# Side-chain swaps in a minibinder against PyrR

An arginine on a loop is the most distinctive residue of this site, lying near a leucine and a tyrosine where both helices of the binder meet the target. That target is PyrR, the bifunctional pyr operon transcriptional regulator/uracil phosphoribosyltransferase from Verrucomicrobiota, and the sequence used may be one domain of it. Nothing here is measured at the bench: structures and binding effects are all computed.

Target sequence: MLVKKTIDSEEIVAAIGKMADAIATAHPKADNLVLAGIANGGISLCTLLEKELAKRLGTSIPKAIIDISFHRDDIGQNPITKEVQATHMATDPEDSTIILVDDVLFSGRTVRAAIAEVLTIGRPYQVELAVLVDRGNRRLPFAANYTGIVEDTTPQQKVMVNLDLDKPTESSIEITEA

Starting binder, 63 residues: SEEEARAYDEQRRAFNRKFGEYPGLFEKNGKVSDEDHAAFVRWFNESADAFEARIAAIRAREQ

Backbone model:
């Protein structure tokens, strides 16, 4: 067993609540707000975060999925991600605040790809970032606007985020040695 | 080196300044031309590539 640390569901639920509080404070009217989960790790977090945010703001928040594999030329005929973006954006993208949602922030390469995809699809008013775990080891200069948990890790360690949408008490984050 | 750290920090500050102007770009001009948008996207990707290259060069020298 190479598990160095486990973060339990109580801490995860509290972290998601902290993120929702911060987002609600920054966007109290929820005007033109969209939560965009970065596939695949950010999709479950996006669902859980929207649920908590909707309670605080008194309205549901449109969700989208950003699939960064669609940046390749050979997969540009996959309309599912673009259709989801169009379906979940009720206003011109240039008016929207897009909050990118991912489970782990590491080098920043995933964030770079997601921002590039958003800017390819539309022209949002601004782009913000929410992550459950900031594990350090950045190569690109991105910082999350909303961070749940900060864990200093080495590049060799793995961070596994397991979010259970049906049974939140079974969610966990594991930091393991390579 | 101290010189490399200053260069990285200056590059980071320039990136954050220009990326932070993104909302103002739409508000000040009313509309953004396809050319201005494409130029911003190109700048974003070129800046990210430069950061990757700088970090890679620094790590290579530390070995």
């Amino acid at each position: 067993m190479l598990v160095k640390k486990t973060i339990d569901s109580e801490e995860i639920v509290a972290a998601i609540g902290k993120m929702a509080d911060a987002i609600a404070t920054a966007h109290p009217k929820a005007d033109n707000l969209v939560l965009a989960g970065i596939a695949n790790g950010g999709i479950s977090l996006c669902t859980l975060l929207e649920k908590e945010l909707a309670k605080r703001l008194g309205t549901s928040i449109p969700k989208a999925i950003i699939d960064i594999s669609f940046h390749r030329d050979d997969i540009g005929q996959n309309p599912i991600t673009k259709e989801v973006q169009a379906t979940h954006m009720a206003t011109d993208p240039e008016d929207s605040t897009i909050i990118l949602v991912d489970d782990v922030l590491f080098s920043g390469r995933t964030v770079r790809a997601a921002i590039a995809e958003v800017l390819t699809i539309g022209r949002p008013y601004q782009v913000e970032l929410a992550v459950l775990v900031d594990r350090g080891n950045r190569r690109l200069p991105f910082a999350a606007n909303y961070t749940g948990i900060v864990e200093d890790t080495t590049p060799q360690q793995k961070v596994m985020v397991n979010l259970d949408l049906d049974k939140p008490t079974e969610s966990s984050i594991e930091i393991t040695e390579a | 080196s101290e010189e490399e750290a200053r260069a990285y920090d200056e590059q980071r500050r320039a990136f954050n300044r220009k990326f932070g102007e993104y909302p103002g770009l739409f508000e000040k001009n009313g509309k953004v031309s396809d050319e201005d948008h494409a130029a911003f996207v190109r700048w974003f990707n070129e800046s990210a590539d430069a950061f990757e290259a700088r970090i890679a060069a620094i790590r290579a020298r530390e070995q």

The loop arginine is R123, and it shares one end of the target site with E94, D95, P124 and Y125. A target helix supplies the nonpolar I115, A116 and L119 in the middle. At the other end, L140, P141 and F142 form a hydrophobic patch bordered by R109, R112, R138 and R139. Every swap is made in the binder, and each design is built on the running best and compared with it.

Design 1. F26H replaces a helix 1 phenylalanine that rests against target R123. The design is predicted to bind more tightly and becomes the running best. H26 hydrogen bonds to the backbone of target P124 and lies against Y125, while binder N45 loses a backbone hydrogen bond to target R112. A smaller, polar ring may suit this loop better than a phenyl ring does.

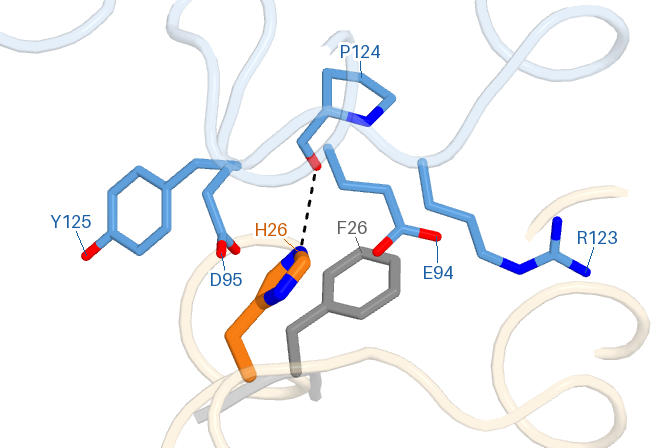
F26H, with the old side chain in gray, the new one in orange, and target E94, D95, R123, P124 and Y125 in blue. The close-ups each come from a single predicted structure, whose polar contacts are dashed; only those that persist from model to model count as bonds in the text.

Design 2. A48W puts a tryptophan in place of a helix 2 alanine that touches target R112. The swap is computed to be strongly unfavorable and is dropped. No reliable bound arrangement emerges, so there are no new contacts to read. The large indole may be hard to accommodate in this version of the binder.

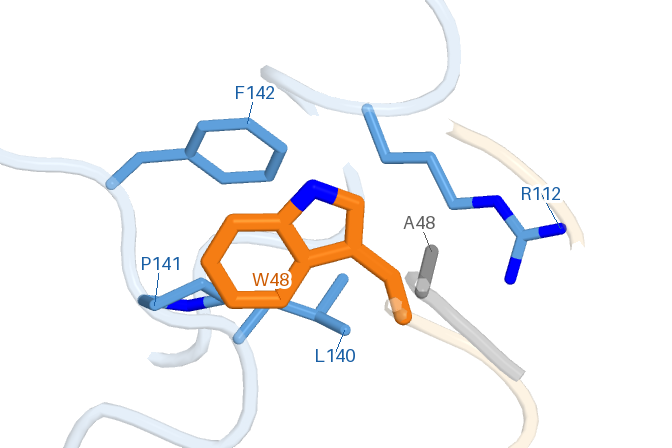
A48W laid onto the earlier design's pose, with target R112, L140, P141 and F142.

Design 3. E62Q removes a negative charge at the end of helix 2, where the glutamate has no lasting contact with the target. Predicted binding is essentially unchanged, and E62 stays. The glutamine also stays clear of the target, which probably explains why the charge matters little.

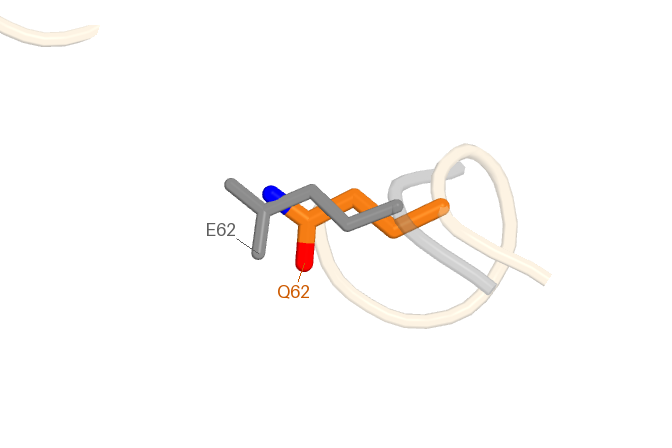
E62Q, with no target residue near enough to draw.

Design 4. P23R replaces a helix 1 proline that lies against target Y125 and Q126. This design is predicted to bind much more tightly, and R23 is carried forward with H26. The arginine touches the same target residues, but contacts shift elsewhere. Binder Y8 now meets target R138 and R139 and hydrogen bonds to the R138 backbone, while binder R12 leaves target P141 and binder Y22 leaves target L119 and P124. Proline lacks the backbone NH that a helix normally uses, so removing it plausibly lets helix 1 settle better along the site.

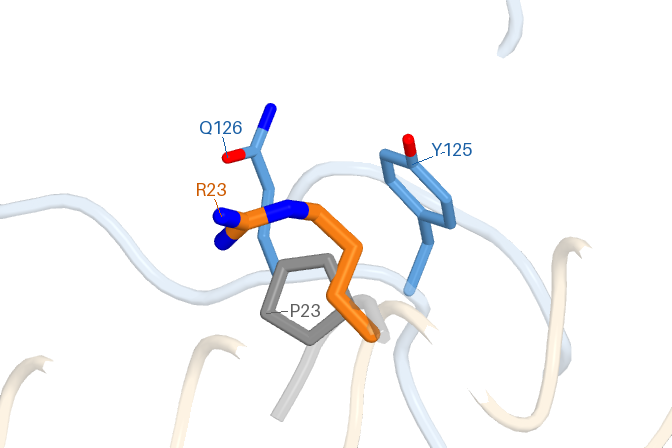
P23R beside target Y125 and Q126.

Design 5. F44M exchanges a helix 2 ring that contacts target R112, I115 and F142 for a flexible chain. The variant is predicted to bind more weakly, so F44 stays. Methionine only grazes target I115. Binder Y8 moves its hydrogen bond from the backbone of target R138 to that of F142, and binder H26 loses a hydrogen bond that it makes to target D95 in the running best. The middle of the site appears to need the breadth of the ring.

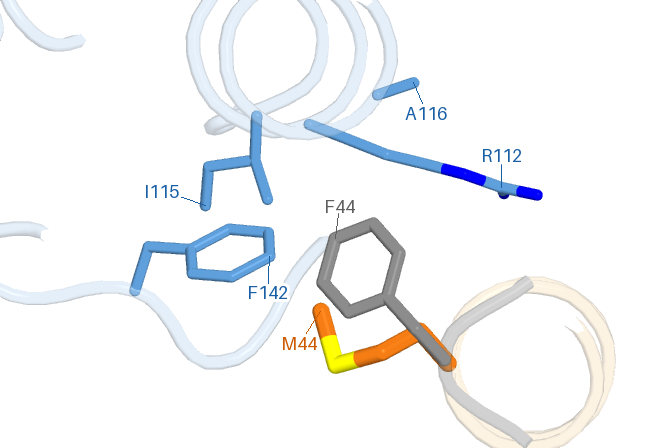
F44M with target R112, I115, A116 and F142.

Design 6. V32Y enlarges a residue in the binder's connecting loop that makes a backbone hydrogen bond to target R123. The change is computed to be unfavorable and is not kept. Y32 preserves the bond and adds packing against R123. However, binder Y22 moves from target R123 to P124, and binder H26 loses its packing and hydrogen bond with P124. The added ring may crowd its neighbors out of a better arrangement.

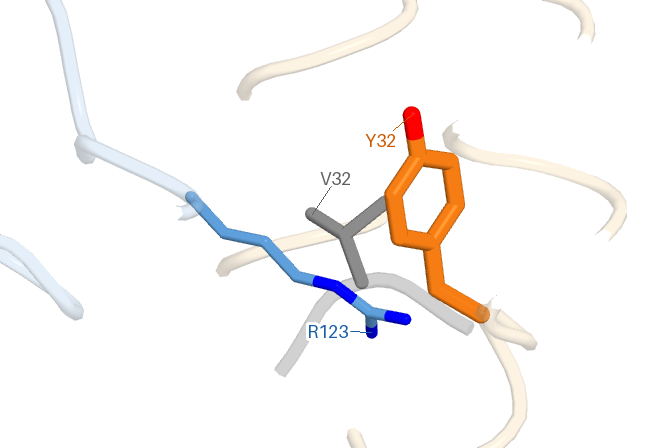
V32Y next to target R123.

Design 7. H37I replaces a helix 2 histidine that hydrogen bonds to the backbone of target L119 and touches both L119 and R123. Predicted binding is about level, and the running best keeps H37. Isoleucine retains only the R123 contact. Among other shifts, binder F19 and Y22 come into contact with target L119, and Y22 hydrogen bonds to the target P124 backbone, which may make up for the loss.

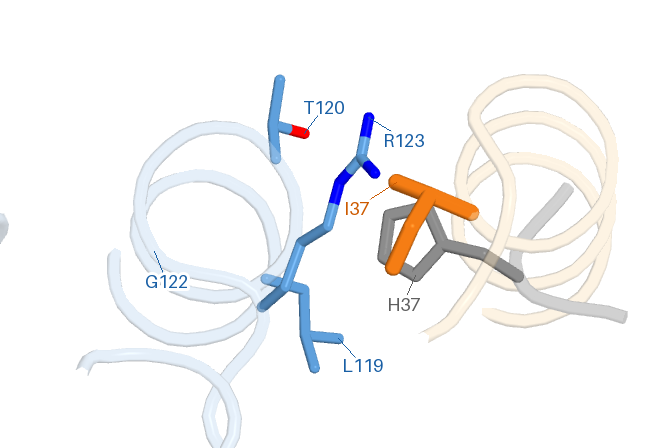
H37I with target L119, T120, G122 and R123.

Design 8. H26D changes a histidine that by now nestles among target D95, R123, P124 and Y125, hydrogen bonding to D95 and to the backbones of R123 and P124. The design is predicted to bind far more weakly and is set aside. Aspartate keeps none of these contacts and brings its negative charge close to D95, while binder Y22 loses touch with target R123. Repulsion probably compounds the loss of packing.

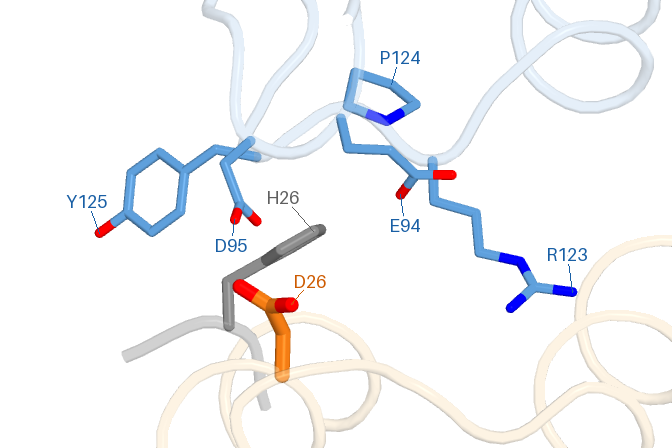
H26D with target E94, D95, R123, P124 and Y125.

Design 9. Y22Q substitutes glutamine for a helix 1 tyrosine that leans on target R123. This swap is computed to be unfavorable, and Y22 is retained. Glutamine finds no stable partner on the target, and binder H26 no longer packs against target D95. The tyrosine ring likely gives R123 a flat surface while also supporting H26, one helical turn away.

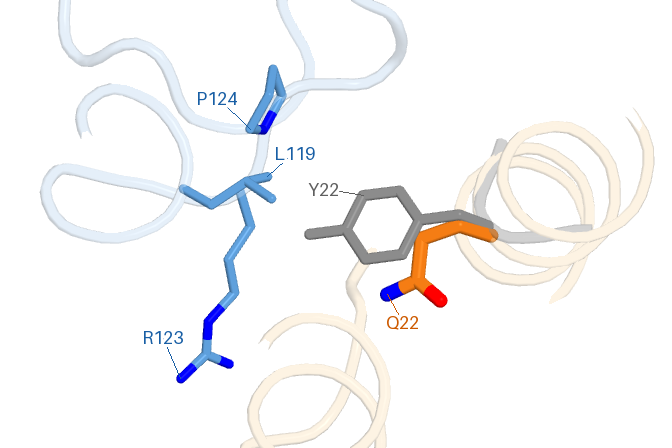
Y22Q with target L119, R123 and P124.

Design 10. F51L shrinks a helix 2 residue that covers target R139, L140 and P141. With leucine the binder is predicted to bind more weakly, and the running best stands. L51 still reaches L140 and P141 but misses R139, while binder R12 regains contact with target P141. A smaller hydrophobic side chain seems to cover this loop less completely.

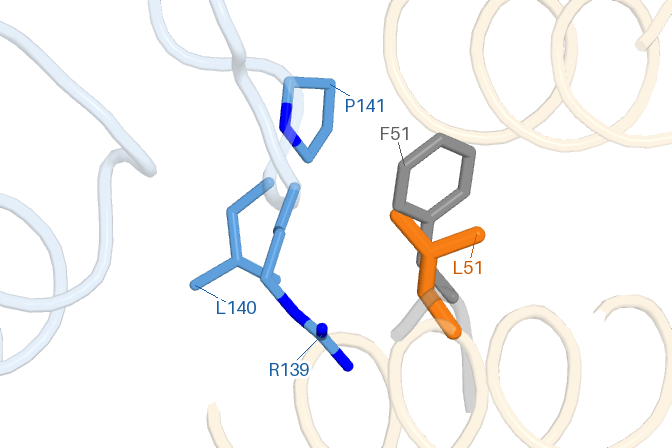
F51L beside target R139, L140 and P141.

Design 11. Y22D puts an aspartate in place of the tyrosine that rests on target R123. The result is computed to be highly unfavorable, and the swap is discarded. The binder cannot be placed on the target with confidence, so contacts offer no explanation. An acid might be expected to pair with the arginine, but aspartate is short and a poor helix former, and like glutamine it lacks a ring.

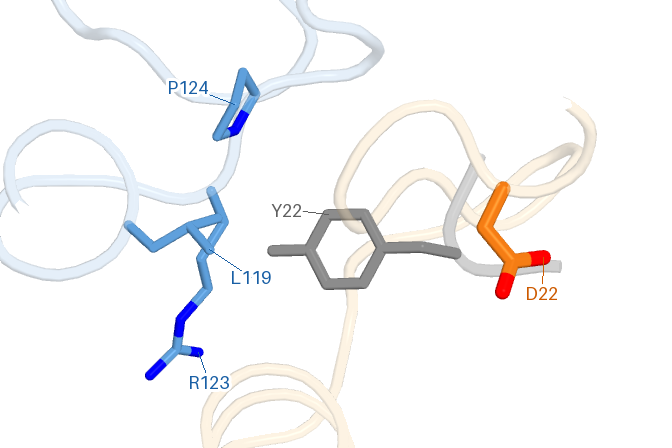
Y22D with target L119, R123 and P124.

Design 12. F15Y and A48W are made together, at a helix 1 phenylalanine that touches target F142 and a helix 2 alanine that touches target R112. The design is predicted to bind more tightly, and both swaps join the running best. Y15 stays on F142, while W48 spans target R112, L140, P141 and F142. Binder R12 picks up target P141 and binder F19 reaches target Q126 and V127, as binder Y8 and R23 give up some packing. The indole's broad coverage may help, but neither swap can be credited alone. A48W is strongly unfavorable in the prediction for design 2, so its fit presumably depends on Y15, R23 or both.

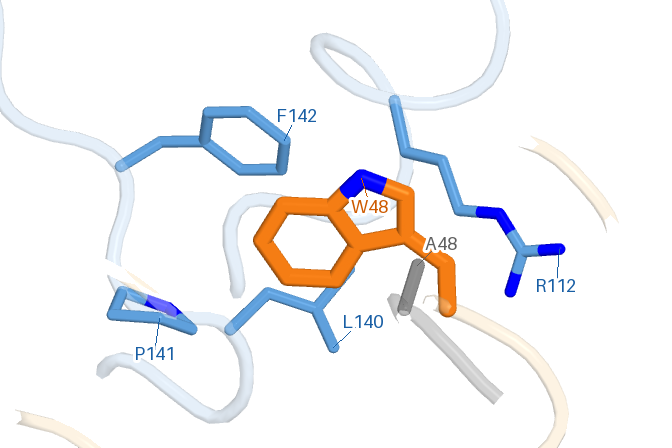
A48W with target R112, L140, P141 and F142.

Design 13. H26I sets a nonpolar side chain where histidine touches target Y125 and hydrogen bonds to target D95 and the R123 and P124 backbones. Computed binding hardly moves, and H26 remains. Isoleucine makes none of those bonds and instead rests against target E94 and Y125. The hydrogen bonds thus appear replaceable by compact packing, perhaps because polar groups pay a price for shedding water.

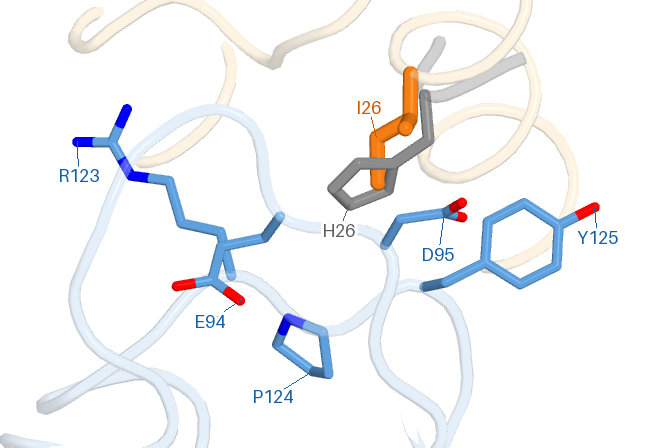
H26I among target E94, D95, R123, P124 and Y125.

Design 14. H37K introduces a lysine where histidine contacts target L119 and R123 and bonds to the L119 backbone. This binder is predicted to bind much more weakly and is not carried forward. Its position on the target is too uncertain to assign contacts. Since isoleucine is tolerated here, the lost hydrogen bond is an unlikely cause, and a positive charge beside R123 is a more plausible one.

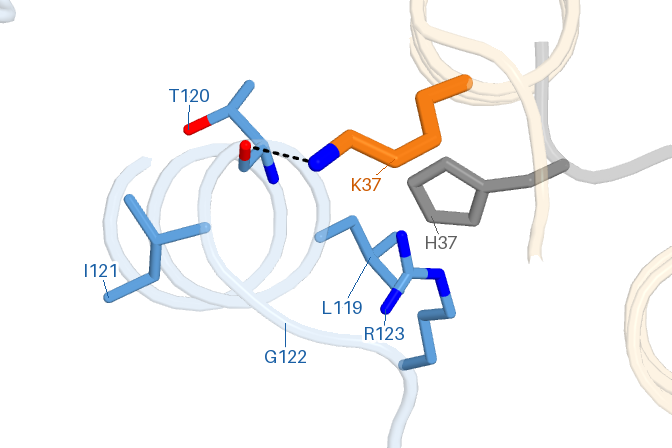
H37K with the target stretch from L119 to R123.

Design 15. F51N places a small polar amide where phenylalanine now lies on target L140 and P141. The swap is computed to be very unfavorable, so F51 stays. Asparagine holds no steady contact with the target, binder W48 loses target L140, and binder Y8 loses its hydrogen bond to the target R138 backbone. Taken with the milder cost of leucine, this suggests that both size and nonpolar character matter at position 51.

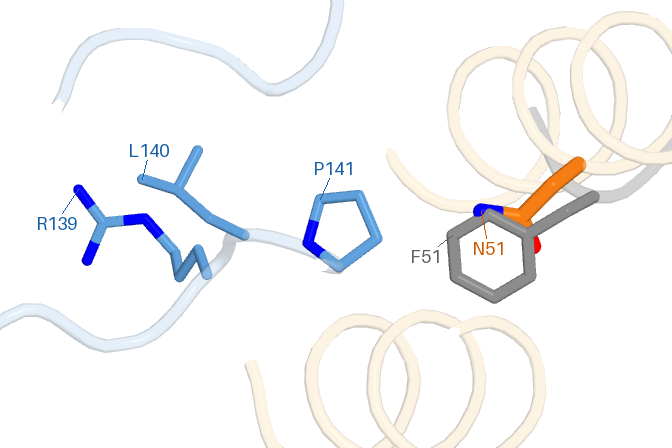
F51N beside target R139, L140 and P141.

Design 16. E27F replaces a helix 1 glutamate that both touches target Y125 and hydrogen bonds to it. The design is predicted to bind more weakly, leaving E27 in place. Phenylalanine still meets Y125 but cannot form the bond, and binder H26 loses its packing on target P124. A polar partner for the tyrosine appears to be worth more here than added hydrophobic surface.

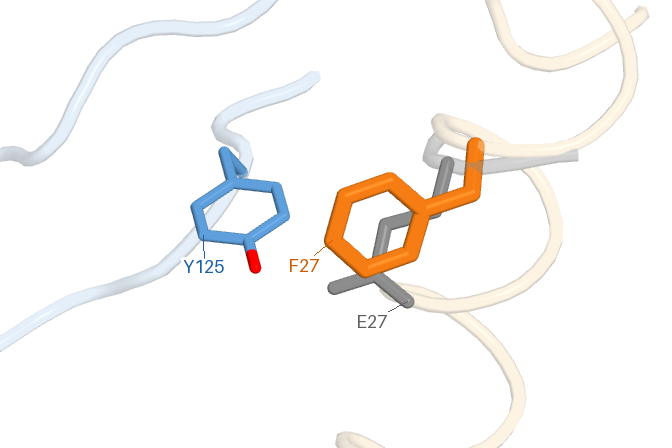
E27F next to target Y125.

Design 17. R23K trades the helix 1 arginine resting on target Y125 for another long, basic residue. The swap is computed to be roughly neutral, and R23 is kept. Lysine lies against Y125 as well. The guanidinium group therefore seems dispensable, consistent with the idea that the gain in design 4 comes largely from removing proline.

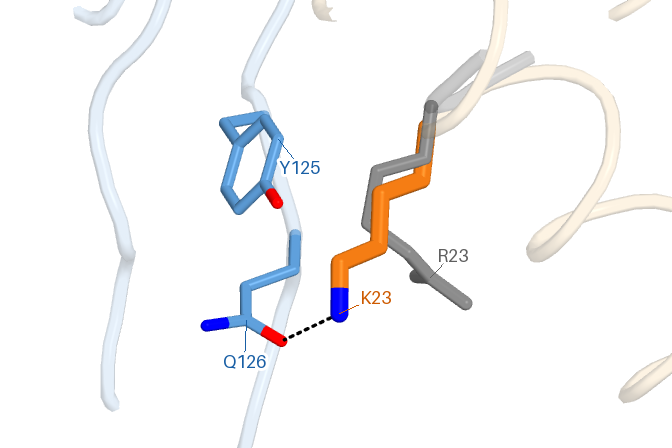
R23K with target Y125 and Q126.

The overall best is design 12, which carries F15Y, P23R, F26H and A48W. It is predicted to bind much more tightly than the starting binder, and its interface is modelled with confidence.

Final sequence: SEEEARAYDEQRRAYNRKFGEYRGLHEKNGKVSDEDHAAFVRWFNESWDAFEARIAAIRAREQ

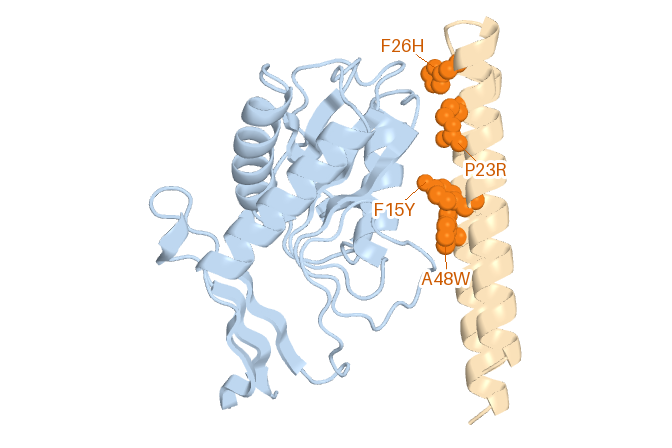
The whole final complex, with the target in pale blue, the binder in pale orange, and the side chains that differ from the start as orange spheres.

Against this target, the predictions favor large aromatic side chains on helix 2. Binder F44 covers target R112, I115, A116 and L119, and binder F51 covers target L140 and P141; the smaller or more flexible replacements tried all weaken predicted binding. Binder W48 extends that surface, but is favored only in the design that also has Y15 and R23. Around this core, binder D34, D49 and E52 form modelled salt bridges with the target's arginines, and binder Y8 bonds to the backbones of target R138 and R139, though no swap tests these positions.

Near the target's R123 loop, the predictions favor tyrosine at binder position 22, a long, helix-compatible residue such as arginine or lysine at 23, and a hydrogen-bonding partner for target Y125, such as glutamate, at 27. Binder positions 26 and 37 each accept histidine or isoleucine. The choices computed to be unfavorable in this region are proline at 23, loss of the ring at 22, a bulky ring at 32, and charges that match their target neighbors: an acid at 26 beside D95, or a lysine at 37 beside R123.